# Substitutions in a minibinder against a flavoprotein domain

The target is a flavoprotein domain-containing protein from the Terrabacteria group.

Target sequence: MGGERVAELEGRRALIYVGGSIAAVKAGEVITLLRRRGAETRVAMTASATRFITPLSLQSLSGHPVVSDLFHEAGGRRPGGRGATSAEGGEAAHGMEHLTLSAWAELQLAVAASANLIARLALGLADDAVTATALACRAPLVIAAAMETAMWEHPATQGHVETLRGRGVTFVGPVAGRLASGQEGIGRMAEPAEIVEVVAGLLQAAAEPPPAIADLPSGLLGYSDAGGA

Starting binder sequence: SEDEDEEELIIFLLQMKLAGLVLEFSEEEVEEIEREAERIFEENDGEFDEEDRREVYDFVRRILRRNGGSEEDERFLAKNEEAWLSR

The structures and binding effects described here are computed predictions, not laboratory measurements.

## F76D

The starting design is the first baseline. Its Phe76, on helix 4, rests against the target's Ser57 and Ser60. After F76D, does the binder bind the target more or less avidly?

Result: Less avidly, by prediction, so the baseline stays. The model gives no reliable placement for Asp76. A likely reason is that a small, charged side chain cannot replace the broad aromatic surface of phenylalanine.

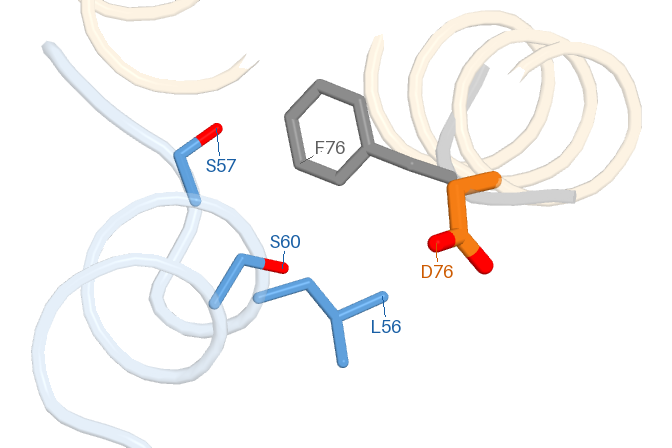
F76D laid onto the earlier design's pose, with the old side chain in gray, the new one in orange and the target's Leu56, Ser57 and Ser60 in blue. In every panel, a dashed line is a polar contact in that particular model; only those that persist from model to model count as bonds in the text.

## I11T/L14S/L18W

Three helix 1 residues change together. In the baseline, Ile11 contacts the target's Phe52, Leu14 contacts Ile22, and Leu18 contacts Ile53, Ser57 and Leu58. I'd welcome your opinion on whether I11T/L14S/L18W pushes the affinity of the binder up or down.

Result: Down, according to the prediction; the baseline is kept. None of the three new side chains is placed with confidence. Two substitutions trade nonpolar groups for smaller polar ones and the third adds bulk, but this variant cannot say which does the harm.

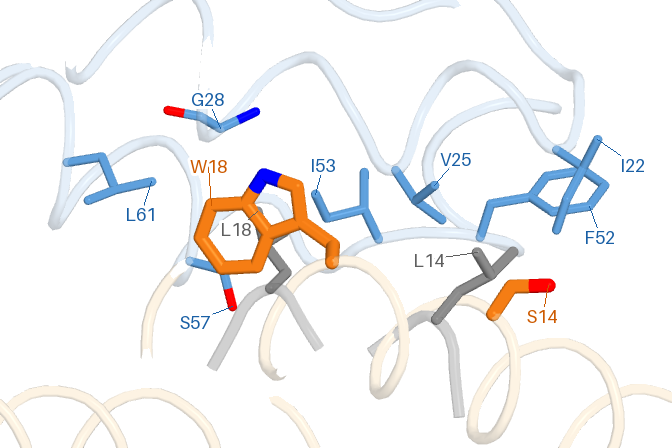
L18W and L14S, with the target's Ile22, Val25, Gly28, Phe52, Ile53, Ser57 and Leu61.

## L18Q

Leu18 sits on helix 1 and touches the target's Ile53, Ser57 and Leu58. Explain what L18Q does to the binding of the binder.

Result: It is predicted to impair binding, and the baseline is unchanged. Gln18 has no dependable modelled position. Glutamine is similar in length to leucine but polar, so the loss probably reflects a poorer match to the nonpolar Ile53 and Leu58.

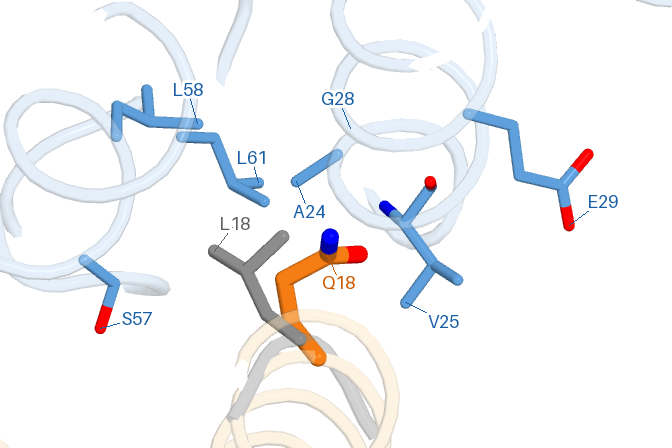
L18Q laid onto the earlier design's pose, with the target's Ala24, Val25, Gly28, Glu29, Ser57, Leu58 and Leu61.

## K79E

Lys79, on helix 4, lies at the edge of the interface and only grazes the target's Leu56. State how the K79E substitution alters the interaction between the binder and the target.

Result: It leaves the predicted interaction about the same, so the substitution is not carried forward. Glu79 grazes Leu56 just as lysine did, while Leu18 loses its contact with Leu58. Reversing the charge probably matters little because the side chain meets the target so lightly.

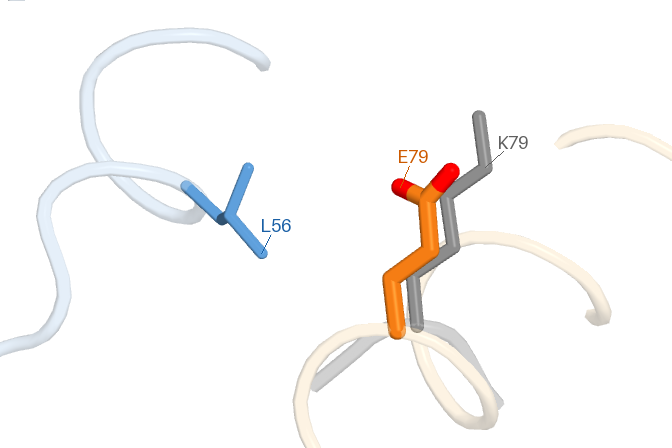
K79E, with the target's Leu56.

## L18W

Position 18 returns, this time with tryptophan as the only change. The baseline's Leu18 still touches the target's Ile53, Ser57 and Leu58. Give me a call on L18W: keep, cut, or indifferent?

Result: Cut; binding is predicted to worsen, and the baseline stands. Trp18 gets no trustworthy placement. Tryptophan is nonpolar enough but much larger than leucine, so size is the likelier problem here, whereas polarity was the likelier one for glutamine.

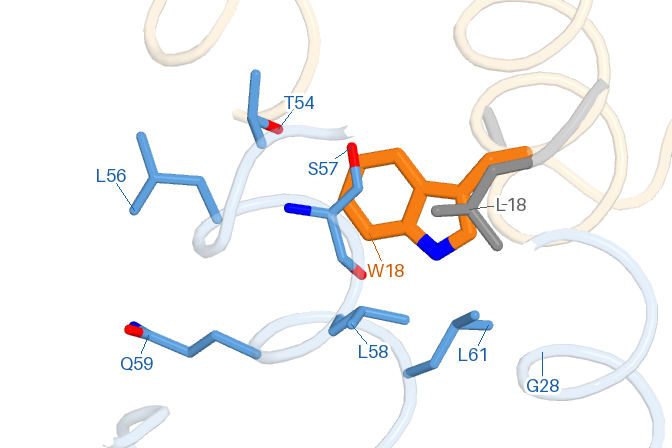
L18W laid onto the earlier design's pose, with the target's Gly28, Thr54, Leu56, Ser57, Leu58, Gln59 and Leu61.

## A83Q

Ala83, on helix 4, comes close to the target's Thr54 without making much of it. After A83Q, does the binder bind the target more or less avidly?

Result: More avidly, the prediction suggests, and A83Q becomes part of the new baseline. Gln83 now lies against Thr54, and its side chain hydrogen-bonds to the backbone of Leu56. Nearby, Phe76 gains contact with Leu56, Asn80 a hydrogen bond to Ser57, and Trp84 contact with Phe52. The longer, polar side chain plausibly reaches partners that alanine cannot.

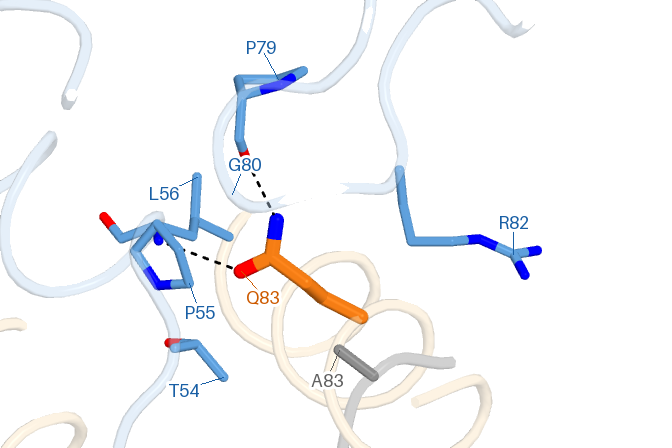
A83Q, with the old binder laid onto the new pose, and the target's Thr54, Pro55, Leu56, Pro79, Gly80 and Arg82.

## F76L/Q83E/R87N

In the new baseline, Phe76 touches the target's Leu56, Ser57 and Ser60. Gln83 contacts Thr54 and hydrogen-bonds to the backbone of Leu56, and Arg87, in a loop, skims Thr50 and Arg51. I'd welcome your opinion on whether F76L/Q83E/R87N pushes the affinity of the binder up or down.

Result: Far down, by prediction; the baseline remains. No new side chain is confidently placed. The set removes an aromatic ring, adds a negative charge and removes a positive one, and the blame cannot be divided among them.

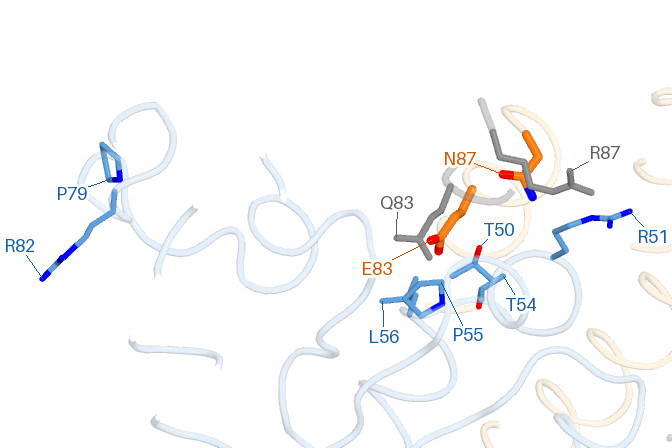
Q83E and R87N, with the target's Thr50, Arg51, Thr54, Pro55, Leu56, Pro79 and Arg82.

## D5G/G20A/E27D

Asp5 and Gly20 are on helix 1 and Glu27 is on helix 2. None of them makes steady contact with the target. Explain what D5G/G20A/E27D does to the binding of the binder.

Result: It is predicted to enhance binding, and all three substitutions join the baseline. The new residues make no steady target contact either, so direct contacts do not explain the gain. Alanine generally suits a helix better than glycine, but D5G runs the other way, and no single change can be credited.

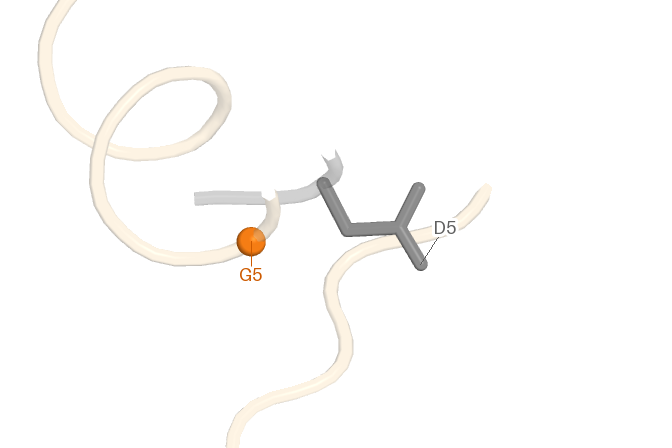
D5G, with no target residue close enough to be drawn.

## L18W/V22W/W84F

In the updated baseline, Leu18 touches the target's Ile53, Ser57, Leu58 and Leu61. Val22, one helix turn on, touches Ser57, Ser60 and Leu61. Trp84, on helix 4, covers Arg51, Phe52, Ile53 and Thr54. State how the L18W/V22W/W84F substitution alters the interaction between the binder and the target.

Result: The interaction is predicted to be greatly diminished, and the baseline holds. None of the new aromatic residues has a dependable position. Added bulk on helix 1 is a plausible cause, since L18W alone was also unfavorable, but the shares of V22W and W84F stay unknown.

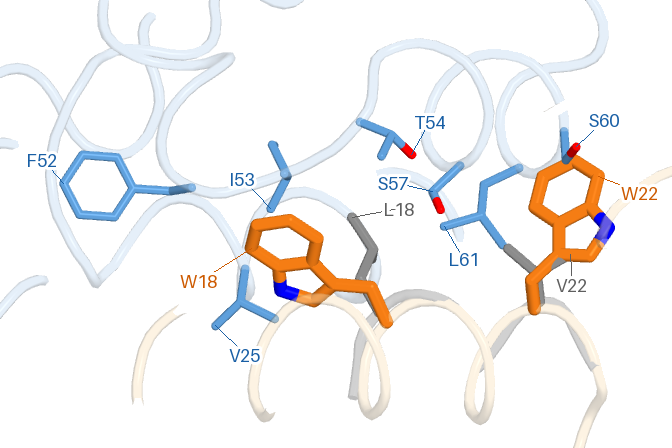
L18W and V22W laid onto the earlier design's pose, with the target's Val25, Phe52, Ile53, Thr54, Ser57, Ser60 and Leu61.

## L21R/N80F/R87Q

Leu21, on helix 1, contacts the target's Gly28 and Leu61. Asn80, on helix 4, hydrogen-bonds to Thr54 and Ser57, while Arg87 skims Thr50 and Arg51. Give me a call on L21R/N80F/R87Q: keep, cut, or indifferent?

Result: Cut; binding is predicted to worsen greatly, and the baseline stays. The new side chains have no reliable placement. L21R puts a charge where a nonpolar group sat, and N80F removes a side chain able to hydrogen-bond; either could hurt, but they are not separated here.

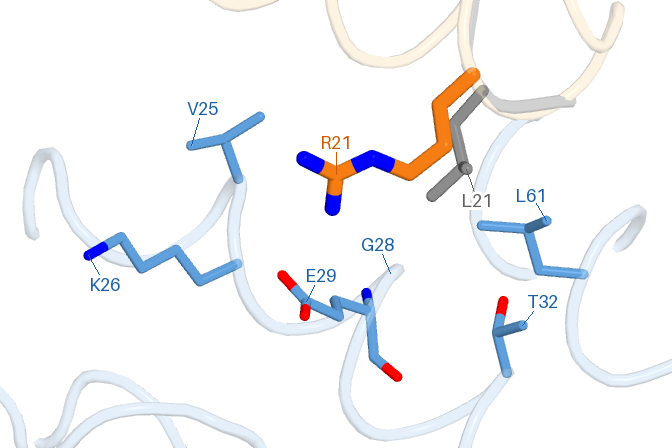
L21R laid onto the earlier design's pose, with the target's Val25, Lys26, Gly28, Glu29, Thr32 and Leu61.

## A19Q/L21R/W84F

Ala19, on helix 1, just reaches the target's Ser57. Leu21 contacts Gly28 and Leu61, and Trp84 covers Arg51, Phe52, Ile53 and Thr54. After A19Q/L21R/W84F, does the binder bind the target more or less avidly?

Result: Much less avidly, by prediction, leaving the baseline in place. Again the model cannot settle the new side chains. L21R and W84F have each now appeared in two strongly unfavorable groups, which is suggestive, but neither has been tested alone.

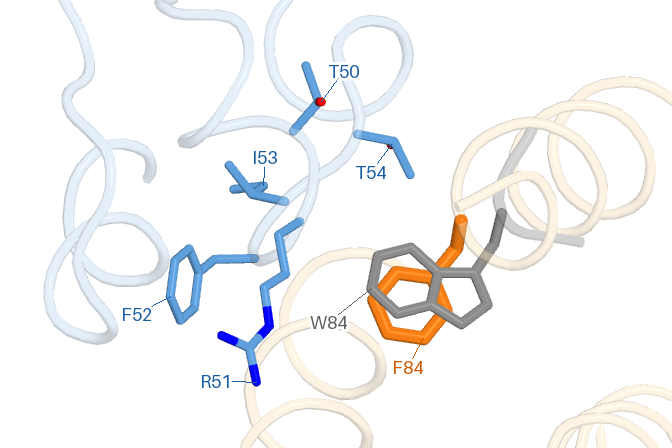
W84F, with the target's Thr50, Arg51, Phe52, Ile53 and Thr54.

## Q15M/L18T/L21T

All three positions lie on helix 1. Gln15 touches the target's Ile53; Leu18 touches Ile53, Ser57, Leu58 and Leu61; Leu21 touches Gly28 and Leu61. I'd welcome your opinion on whether Q15M/L18T/L21T pushes the affinity of the binder up or down.

Result: Far down, the prediction says, so the baseline is retained. No new side chain is placed with confidence. Two leucines become shorter, more polar threonines, which probably costs nonpolar contact, though the part played by Q15M is unclear.

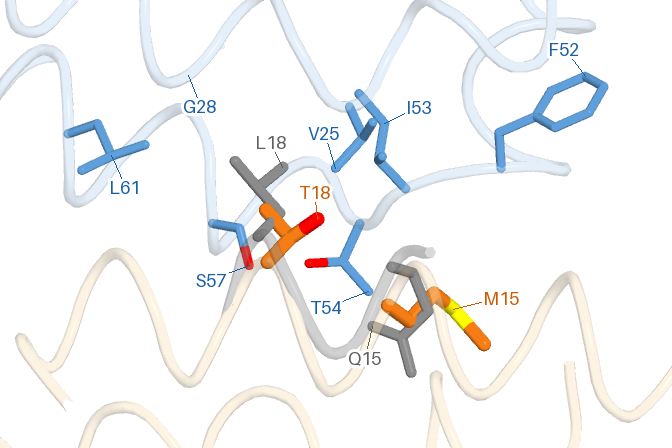
L18T and Q15M laid onto the earlier design's pose, with the target's Val25, Gly28, Phe52, Ile53, Thr54, Ser57 and Leu61.

## V22A

Val22, on helix 1, touches the target's Ser57, Ser60 and Leu61. Here it changes alone. Explain what V22A does to the binding of the binder.

Result: It is predicted to impair binding severely, and the baseline is kept. Ala22 keeps its contact with Leu61 but loses both serines. Alanine is nonpolar too, so the likely fault is its smaller size.

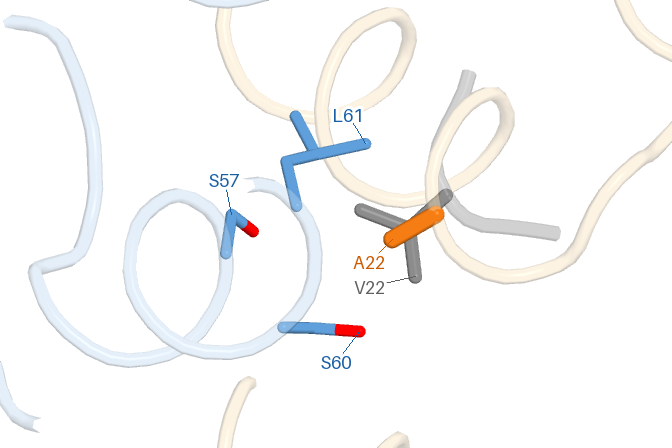
V22A, with the target's Ser57, Ser60 and Leu61.

## W84A

Trp84, on helix 4, lies across the target's Arg51, Phe52, Ile53 and Thr54. State how the W84A substitution alters the interaction between the binder and the target.

Result: The interaction is predicted to be greatly diminished, and the baseline stands. Ala84 retains only a glancing approach to Thr54. Losing the large aromatic surface is the probable reason.

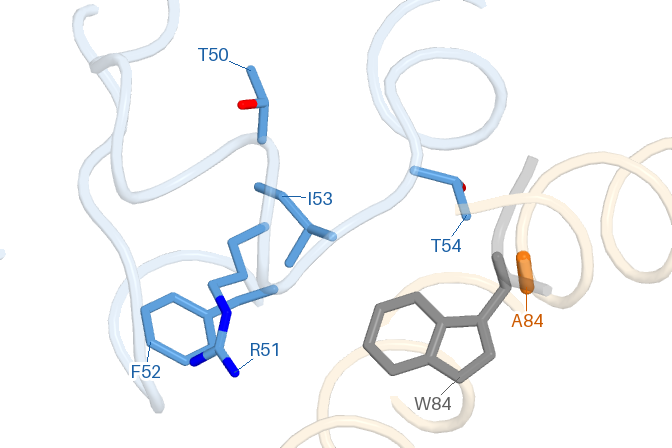
W84A, with the target's Thr50, Arg51, Phe52, Ile53 and Thr54.

## L14G

Leu14, on helix 1, contacts the target's Ile22 and Val25. Give me a call on L14G: keep, cut, or indifferent?

Result: Keep; binding is predicted to improve, and L14G enters the baseline. Gly14 merely comes near Val25, so the gain arrives despite lost contact, and the contacts do not explain it. Glycine is also usually unfavorable within a helix, which makes the result more surprising.

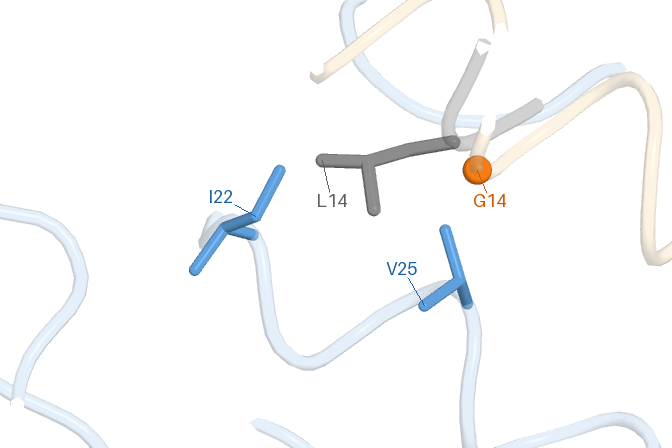
L14G, with the target's Ile22 and Val25.

## The resulting design

The last baseline is the best design overall. It carries D5G, L14G, G20A, E27D and A83Q, and its binding is predicted to be far better than that of the starting design.

Final binder sequence: SEDEGEEELIIFLGQMKLAALVLEFSDEEVEEIEREAERIFEENDGEFDEEDRREVYDFVRRILRRNGGSEEDERFLAKNEEQWLSR

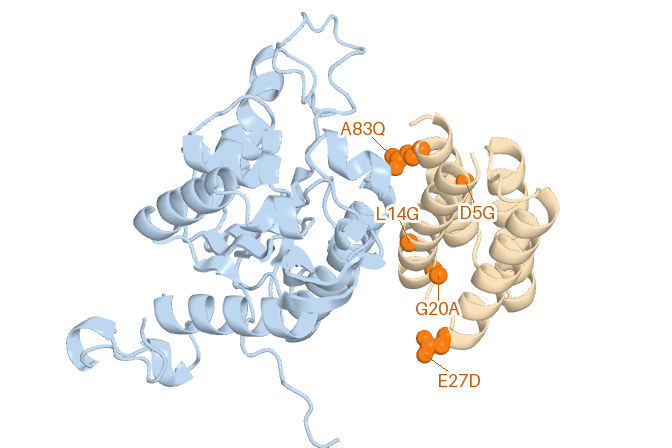
The whole final complex, with the target in pale blue, the binder in pale orange and the side chains that differ from the start as orange spheres.

## What this target wants from a binder

The predictions favor two helices working together. Helix 1 supplies nonpolar side chains to the target's Gly28, Ile53, Ser57, Ser60 and Leu61. Position 18 favors leucine: glutamine and tryptophan each do worse alone, so both polarity and excess bulk look unwelcome. Position 22 favors valine over the smaller alanine, while tryptophan there was tried only in company. Leucine at 21 looks worth keeping, although arginine and threonine were tested only within groups.

Helix 4 supplies aromatic surface and hydrogen bonds around the target's Arg51 to Ser60. Phenylalanine at 76 is favored over aspartate, and tryptophan at 84 over alanine; whether leucine at 76 or phenylalanine at 84 could serve remains open. Glutamine at 83 is favored over alanine, probably for its reach and hydrogen bonding. Asn80 hydrogen-bonds to Thr54 and Ser57, but its importance was never isolated.

Contact alone is not a complete guide. Glycine at 14 is favored over a leucine that touched more of the target, and three substitutions away from the interface helped as a set. At the edge, position 79 seems indifferent to charge. The predictions therefore favor preserving the nonpolar and aromatic core, avoiding charge at position 76 and shrinkage at 22 and 84, and testing grouped substitutions singly before drawing conclusions from them.